Scientist: A tryptophan, the only one in this Streptomyces acyl carrier protein, sits in a loop at the site facing our antibody Fv.

The target is: MDATNRDVVSKAIGQYISENFLDGSDVSELAPDTPLVEWGVLSSMNTSLLLAYIQSDLGVAVPPTHLTARNFADLDAITDLVHTLATEAA

The starting design is: VH: QVQLQQSGDDLVKPGASVKLSCKASGYTFTSRAMDWIKQRPGQGLEWIGRINPKNGETYYNEIFKGKATLTVDISSSTAYIQLSSLSSEDSAVYFCARILGKGGILDYWGQGTSVTVSS VL: DIQMTQSPASLSASVGETVTITCRTSGDEENDVAWYQQKQGKSPQLLVYNALLLEDGVPSRFSGSGSVTQYTLKISSLQPEDFGNYYCQHTNRYSSTFGGGTKVEIK

The two are predicted to dock like this:
Amino acid sequence: MDATNRDVVSKAIGQYISENFLDGSDVSELAPDTPLVEWGVLSSMNTSLLLAYIQSDLGVAVPPTHLTARNFADLDAITDLVHTLATEAA
Amino acid sequence: QVQLQQSGDDLVKPGASVKLSCKASGYTFTSRAMDWIKQRPGQGLEWIGRINPKNGETYYNEIFKGKATLTVDISSSTAYIQLSSLSSEDSAVYFCARILGKGGILDYWGQGTSVTVSS
Amino acid sequence: DIQMTQSPASLSASVGETVTITCRTSGDEENDVAWYQQKQGKSPQLLVYNALLLEDGVPSRFSGSGSVTQYTLKISSLQPEDFGNYYCQHTNRYSSTFGGGTKVEIK
Repeated sequence: MDATNRDVVSKAIGQYISENFLDGSDVSELAPDTPLVEWGVLSSMNTSLLLAYIQSDLGVAVPPTHLTARNFADLDAITDLVHTLATEAA
Repeated sequence: QVQLQQSGDDLVKPGASVKLSCKASGYTFTSRAMDWIKQRPGQGLEWIGRINPKNGETYYNEIFKGKATLTVDISSSTAYIQLSSLSSEDSAVYFCARILGKGGILDYWGQGTSVTVSS
Repeated sequence: DIQMTQSPASLSASVGETVTITCRTSGDEENDVAWYQQKQGKSPQLLVYNALLLEDGVPSRFSGSGSVTQYTLKISSLQPEDFGNYYCQHTNRYSSTFGGGTKVEIK
């Protein structure tokens, strides 16, 4: 999976979140700016699962210094983070 | 800007009751649950209970059942805690705090209200 | 009932040192973990939520880690303003439990 292509990253992460994390949340359909924590999409467990997915499927390890509320606020923020890290590693 | 403004400190007699308030602003009051937390002088944090302002649903730490009663007034965006049968062990700072999301993580805290029970 | 055991109860460290605070839970329930800082005479402030995520405005020298039954708050390169009390919280929709707290003294 080409993590240096932002559209590929956005689609992959958005699909993963939509398929696995929307049950039990206030969200029925994910938008790029949907607040993930405030609307119950990300929890302690789901955040860890998302990081594992990003590493296994996109090949990007997120450093602890980047685990911030701002970087994980919504799909756009996560996409920007992952895309930036992927392009810096290339 | 989210704010939780708590009522002023109280000096009360043993055996009395006190009702503390927490006025919320800067967000839709019914969109988030609220917790109350006790802290005795020099001690840690003790969770008292939670109230969901949308439906009035409450959850209590077992040790505060019969001691604390949580209520809300939606029209004034205010949460309340009533403490009954006060004793010296009830002398503490009481905080209200807003819940982030659907769990119980507390993103905004009031300034605290000190209750002193004097003999 | 979920028990939270926080350690150490207190520590002293020099400016520039790295310290670690640990919380252990007795269960494996699906719950959220948070960390709070409380300076003397002030309200607690959220540092870390979802076990891992730094709240806005929290310096990057703070980090949360752990899962399931063991959680850690790490403070790298301690600063004088980091003096205070730290609390872990284990919580869900219905209940909450705080750890016993850790007093961090700088000297």

Colleague: All the structures and binding outcomes here are computed, not measured. H: and L: mark the antibody's heavy and light chains, each numbered sequentially; unprefixed residues are the target's.

Scientist: The first trial is L:N31Q/L:L53I. In CDR-L1, L:Asn31 grazes Ser44; in CDR-L2, L:Leu53 rests against Thr47, Leu67 and Phe72. Is binding preserved?

Colleague: Preserved and greatly improved, the prediction says, making this the incumbent, the design we build on. L:Gln31 still only grazes Ser44, while L:Ile53 adds Thr68 and Ala69 to the leucine's partners. Isoleucine's branching may fit this patch better, though the pairing prevents assigning credit.

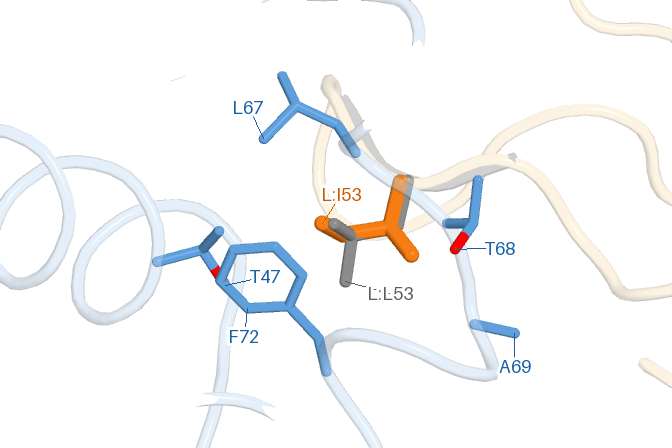
L:L53I beside Thr47, Leu67, Thr68, Ala69 and Phe72, with the old side chain gray, the new orange and target residues blue. Dashes in these pictures mark polar contacts in a single prediction; a bond that most other predictions lack is treated as absent in the text.

Scientist: H:Asp107 in CDR-H3 has no stable contact, and L:Leu52 in CDR-L2 skims Thr47, Ser48, Leu51 and Leu67. How would you categorise H:D107R/L:L52F?

Colleague: Affinity-reducing, by prediction. H:Arg107 forms a salt bridge with Glu38, H:Arg32 gains a hydrogen bond to Glu38's backbone, and L:Phe52 settles against Thr47 and Ser48. These added contacts don't explain the decline.

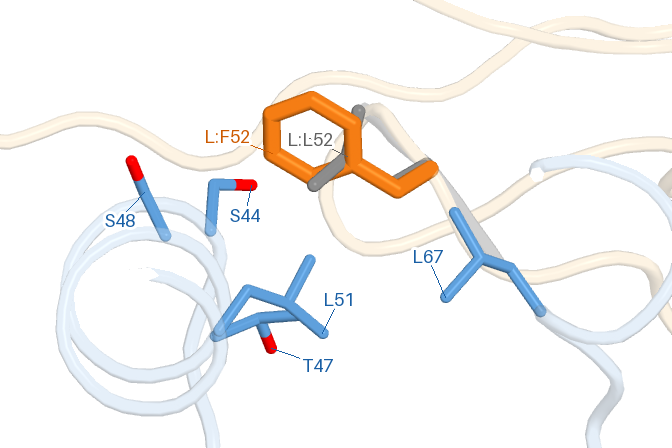
L:L52F near Thr47, Ser48, Leu51 and Leu67.

Scientist: In CDR-L2, L:Ala51 brushes Ser44, while L:Leu54 contacts Thr68 and makes backbone-to-backbone hydrogen bonds with Leu67 and Ala69. Does L:A51P/L:L54D cost us anything?

Colleague: Yes, much of the predicted binding is lost, and the antibody can't be placed reliably. Proline might distort the loop, or aspartate might put charge beside a largely nonpolar patch.

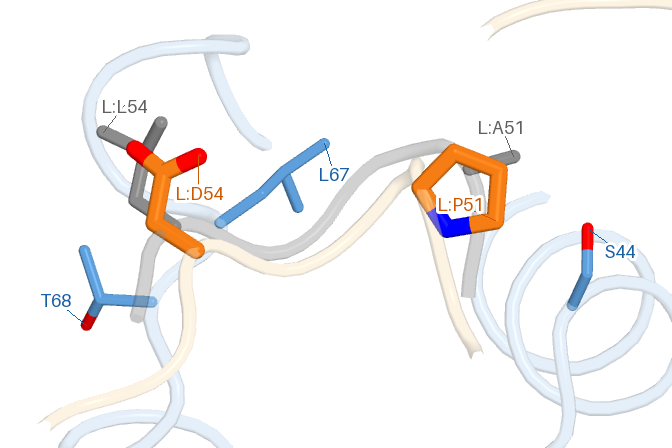
L:A51P/L:L54D with Ser44, Leu67 and Thr68.

Scientist: L:Asp32 in CDR-L1 hydrogen-bonds to Ser44's backbone and side chain. Would L:D32S likely compromise the hold?

Colleague: Yes, a weaker hold is expected. L:Ser32 merely brushes Ser43 and Ser44. Being shorter and uncharged, it probably can't replace the carboxylate as a hydrogen-bond acceptor.

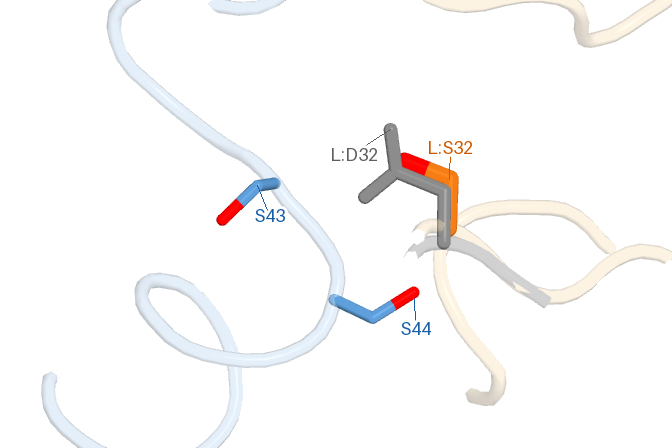
L:D32S beside Ser43 and Ser44.

Scientist: L:Asn50 in CDR-L2 lies against Ser43 and Ser44, hydrogen-bonding to Thr47 and the backbones of Leu42 and Ser44. Does L:N50Q strengthen binding?

Colleague: Yes, predicted binding strengthens, and this becomes the incumbent. L:Gln50 keeps both backbone bonds, trades the Thr47 bond for one to Ser44's side chain, and reaches Val37, although L:Ile53 loses Leu67. The extra methylene seems to position the amide better.

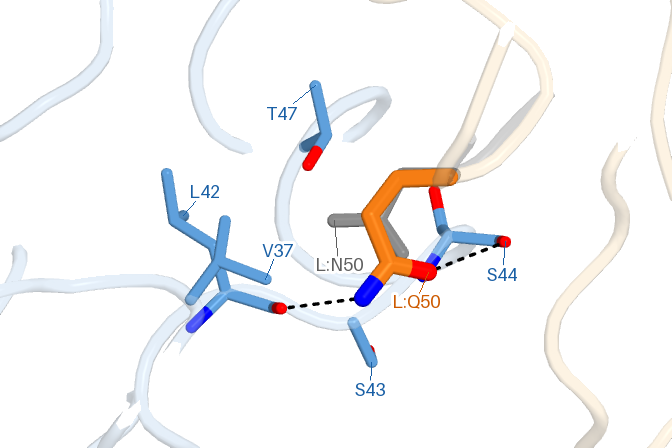
L:N50Q among Val37, Leu42, Ser43, Ser44 and Thr47.

Scientist: L:Asp32 now touches Ser43 besides bonding to Ser44, and L:Ile53 meets Thr47, Thr68 and Phe72. Is binding preserved in L:D32S/L:I53L?

Colleague: No, it's sharply reduced in the model. L:Ser32 drops the Ser44 bonds, while L:Leu53 regains Leu67 and L:Leu52 meets Thr47 and Ser48. H:Lys102 exchanges its Gly40 contact for a backbone bond with Glu38. The missing Ser44 bonds plausibly matter, but the leucine's share is uncertain.

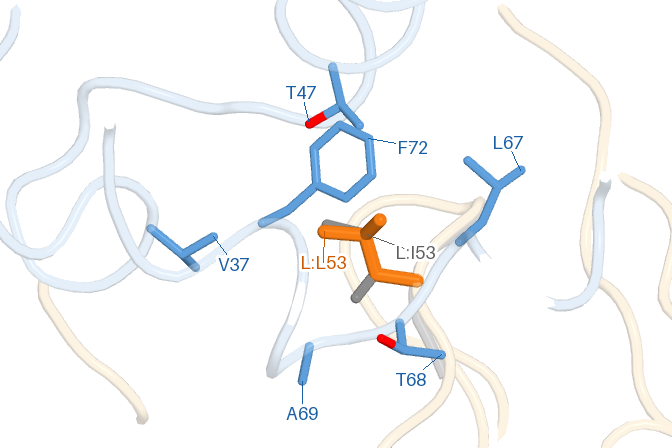
L:I53L with Thr47, Leu67, Thr68 and Phe72.

Scientist: H:Asn52 in CDR-H2 makes no lasting contact. Categorise H:N52D.

Colleague: Affinity-neutral, as computed, so the incumbent stays. L:Leu52 picks up Thr47, but H:Asp52 also has no steady partner, and is probably too distant for its charge to matter.

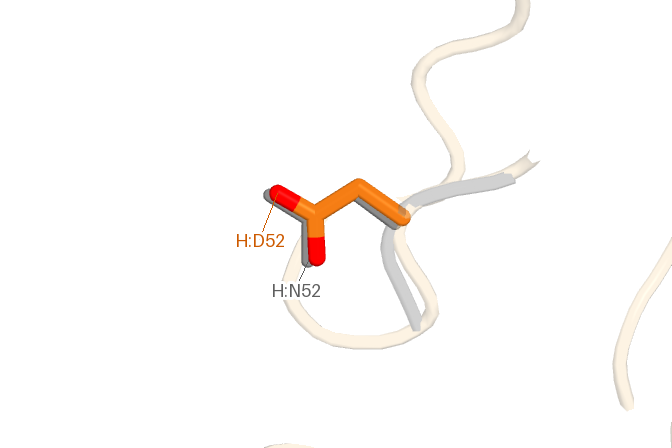
H:N52D, with no target residue near enough to draw.

Scientist: H:Arg32 in CDR-H1 leans on Glu38 and forms a salt bridge with it; L:Ala51 grazes Ser44. Does H:R32Q/L:A51V cost any binding?

Colleague: Yes, the predicted loss is large. H:Gln32 hardly reaches Glu38, and L:Val51 still only grazes Ser44. Both L:Val33 and L:Gln50 lose their Ser44 hydrogen bonds, though the light chain gains contacts with Thr47, Leu67 and Arg70. Lost charge pairing and a loop shifted by valine could both contribute.

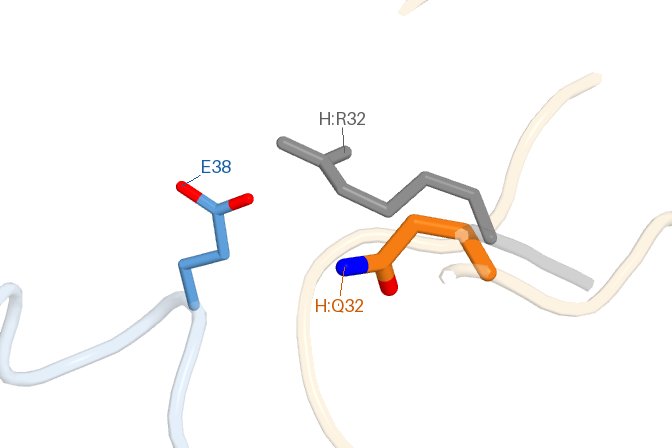
H:R32Q beside Glu38.

Scientist: H:Leu100 in CDR-H3 sits against Val37. Does H:L100Y strengthen the hold?

Colleague: Yes, the modelled hold is stronger, giving a new incumbent. H:Tyr100 covers both Val37 and Glu38, probably because its broad ring spans more of that loop.

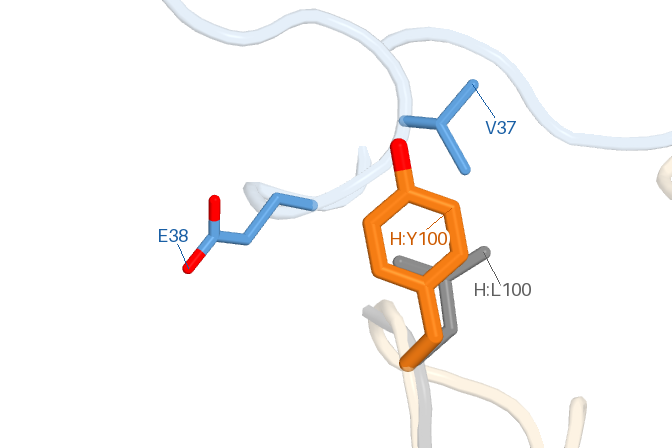
H:L100Y with Val37 and Glu38.

Scientist: H:Arg32 pairs with Glu38, and L:Asp32 bonds to Ser44's backbone. Does binding survive H:R32K/L:D32S intact?

Colleague: No, it's predicted to fall steeply. H:Lys32 keeps the salt bridge, but L:Ser32 loses its bond, while L:Gln31 gains a backbone bond to Ser44. That casts suspicion on the serine without clearing the lysine.

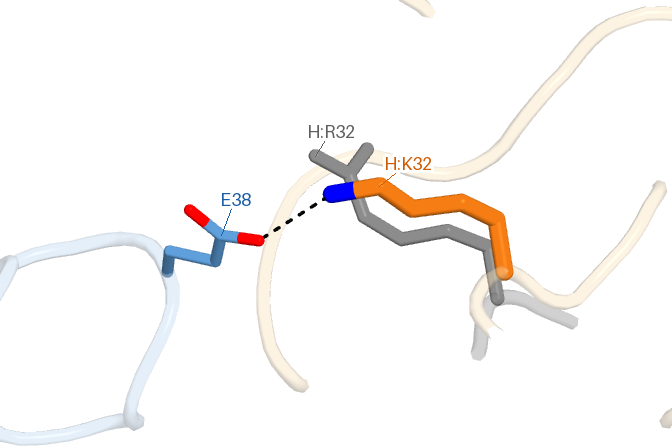
H:R32K next to Glu38.

Scientist: H:R32A changes that same partner of Glu38 on its own. Which category?

Colleague: Affinity-reducing, in the prediction. H:Ala32 has no steady contact with the target, which suggests that the arginine's reach and positive charge are useful.

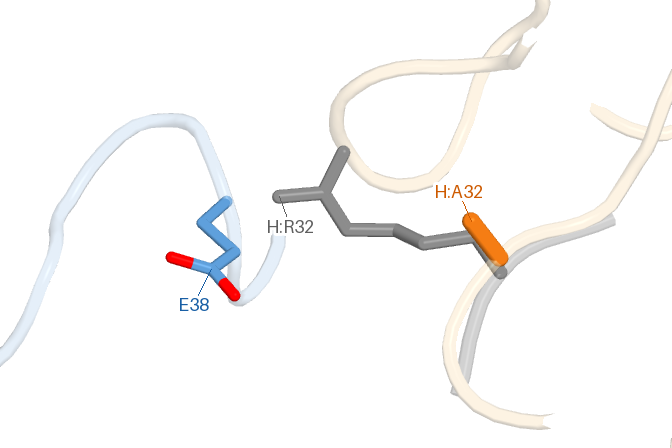
H:R32A with Glu38.

Scientist: H:Tyr100 lies across Val37 and Glu38. Does H:Y100V cost us anything?

Colleague: Yes, computed binding drops heavily. H:Val100 loses Val37 and just skims Glu38, and H:Lys102 loses Trp39. Valine is probably too short to fill the space.

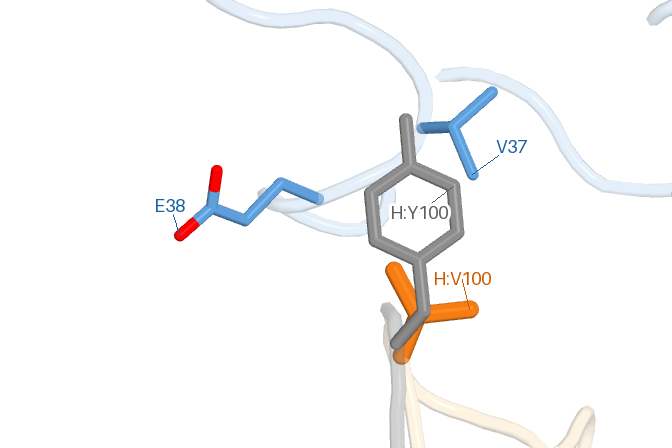
H:Y100V beside Val37 and Glu38.

Scientist: L:Glu55 in CDR-L2 has only glancing contact with Ala69. Would L:E55V compromise the hold?

Colleague: Yes, the model expects it to loosen. L:Val55 touches Ala69 just as lightly, and L:Asp56 gains a hydrogen bond to Arg70's backbone. The contacts leave this loss unexplained.

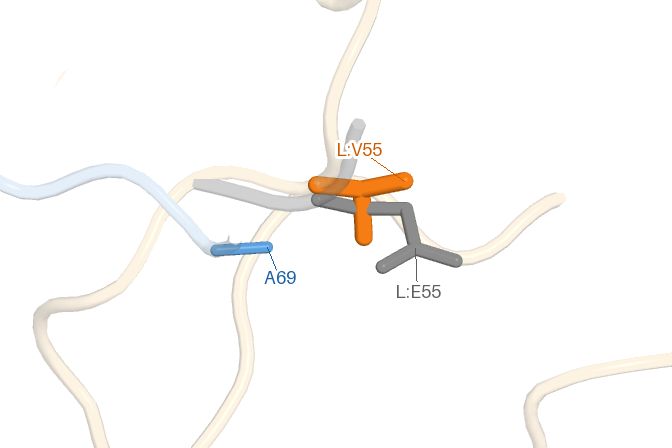
L:E55V near Ala69.

Scientist: In the current incumbent, L:Asp32 bonds only to Ser44's backbone. Does L:D32S strengthen binding here?

Colleague: No, predicted binding gets far weaker. L:Ser32 again scarcely meets Ser44, so the carboxylate's bond appears important. This substitution alone can therefore produce a large loss, with no accompanying lysine.

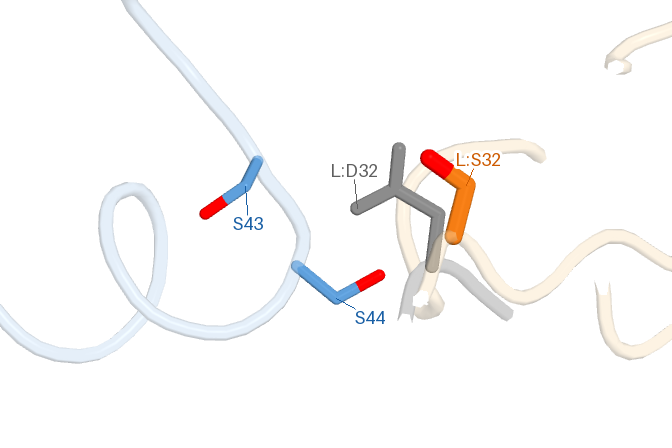
L:D32S with Ser43 and Ser44.

Scientist: L:Gln50 nestles against Val37, Ser43 and Ser44, hydrogen-bonding to Leu42 and Ser44. Is binding preserved with L:Q50S?

Colleague: No, it's greatly reduced in the prediction. L:Ser50 retains only the Leu42 backbone bond. Polarity apparently isn't enough without glutamine's length and its amide, which can both donate and accept hydrogen bonds.

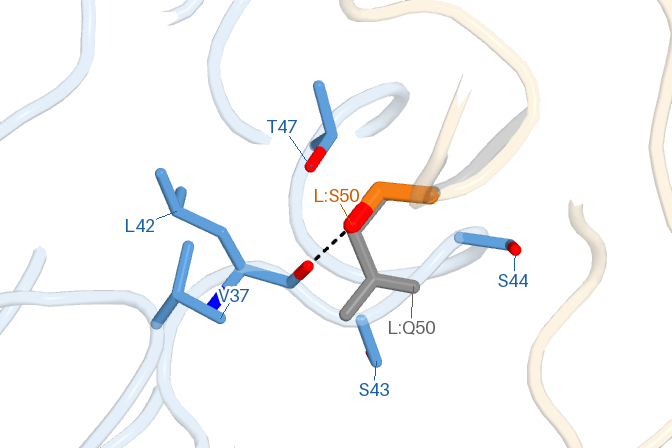
L:Q50S among Val37, Leu42, Ser43, Ser44 and Thr47.

Scientist: Back at H:Tyr100, over Val37 and Glu38, how would you categorise H:Y100M?

Colleague: Affinity-reducing, as modelled. H:Met100 keeps Val37 but misses Glu38, like leucine. A long, flexible side chain seems to replace the ring only partly, though better than valine does.

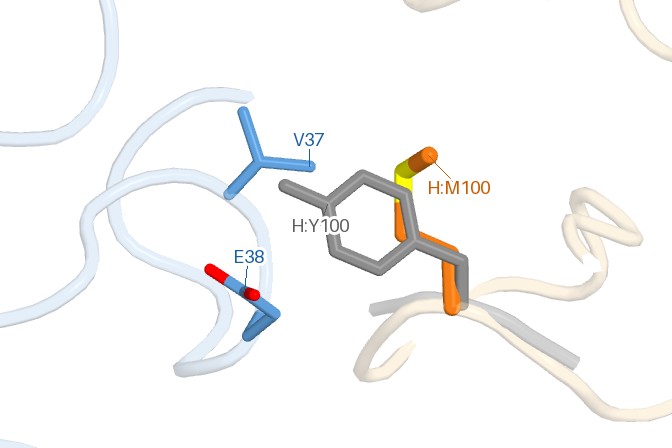
H:Y100M with Val37 and Glu38.

Scientist: H:Lys102 in CDR-H3 runs along Asp26, Trp39 and Gly40, with a salt bridge to Asp26. L:Gln50 engages Val37 and Leu42 through Ser44. Is there a cost to H:K102S/L:Q50S?

Colleague: Yes, a large loss of predicted binding. H:Ser102 only brushes Val37, Glu38 and Gly40, and L:Ser50 keeps just the Leu42 bond, while L:Ala51's backbone gains one to Ser44. L:Q50S alone is already very costly, so the lysine's contribution is unresolved.

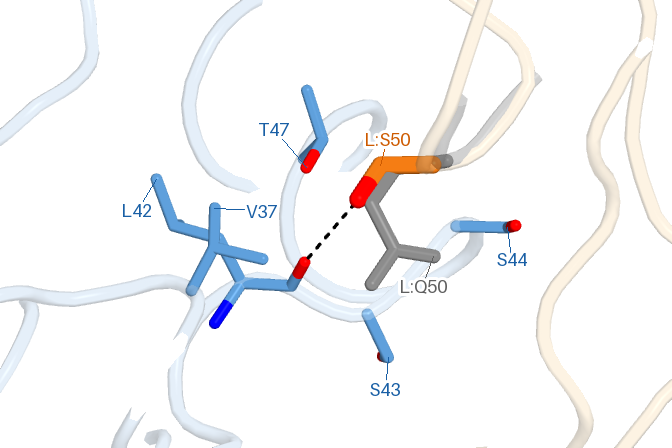
L:Q50S beside Val37, Leu42, Ser43 and Ser44.

Scientist: L:Leu54 pairs its backbone with those of Leu67 and Ala69. Would L:L54Q likely compromise the hold?

Colleague: Yes, the prediction is a weaker hold. L:Gln54 keeps the same backbone bonds, so the contacts offer no explanation.

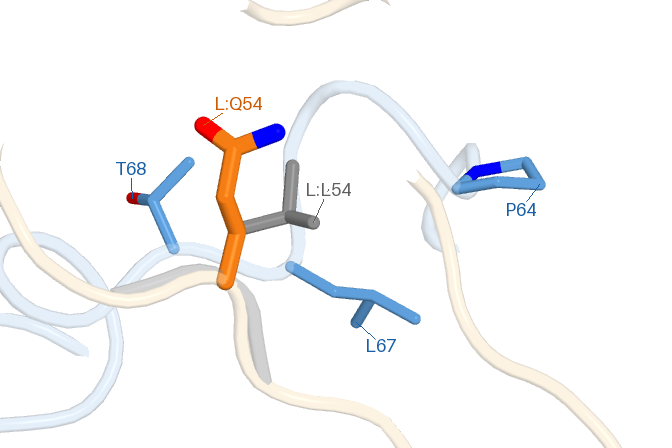
L:L54Q near Pro64, Leu67 and Thr68.

Scientist: Which design comes out best?

Colleague: The incumbent carrying H:L100Y/L:N31Q/L:N50Q/L:L53I. It is predicted to bind far better than the start, with a confidently modelled interface.

Its sequence is: VH: QVQLQQSGDDLVKPGASVKLSCKASGYTFTSRAMDWIKQRPGQGLEWIGRINPKNGETYYNEIFKGKATLTVDISSSTAYIQLSSLSSEDSAVYFCARIYGKGGILDYWGQGTSVTVSS VL: DIQMTQSPASLSASVGETVTITCRTSGDEEQDVAWYQQKQGKSPQLLVYQALILEDGVPSRFSGSGSVTQYTLKISSLQPEDFGNYYCQHTNRYSSTFGGGTKVEIK

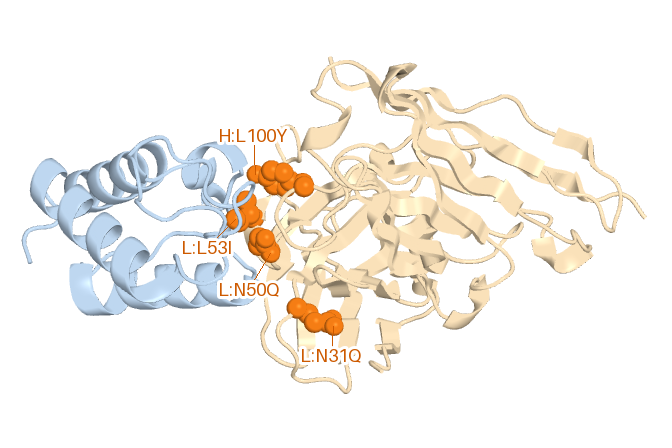
The whole final complex, with the target pale blue, the binder pale orange and side chains that differ from the start as orange spheres.

Scientist: So what does this target want from a binder?

Colleague: Around Ser44, the predictions favor hydrogen-bonding side chains with enough reach: the carboxylate of L:Asp32 and the long amide of L:Gln50, alongside L:Val33's backbone. At Val37 and Glu38, they favor the broad ring of H:Tyr100 and the positive charge of H:Arg32. H:Lys102 pairs with Asp26 and framework L:Tyr49 contacts Val37 and Ala69, though neither is tested alone.

Along Thr47 and Leu67 through Ala69, the favored design uses nonpolar side chains and backbone pairing. L:Leu54 is preferred to glutamine, while L:Ile53 is supported only by paired substitutions.

The predictions argue against serine replacing L:Asp32 or L:Gln50, smaller side chains replacing H:Tyr100, alanine replacing H:Arg32, valine replacing L:Glu55, and the L:A51P/L:L54D pair. They also warn against judging by contacts alone, since a design can gain some and still lose predicted affinity.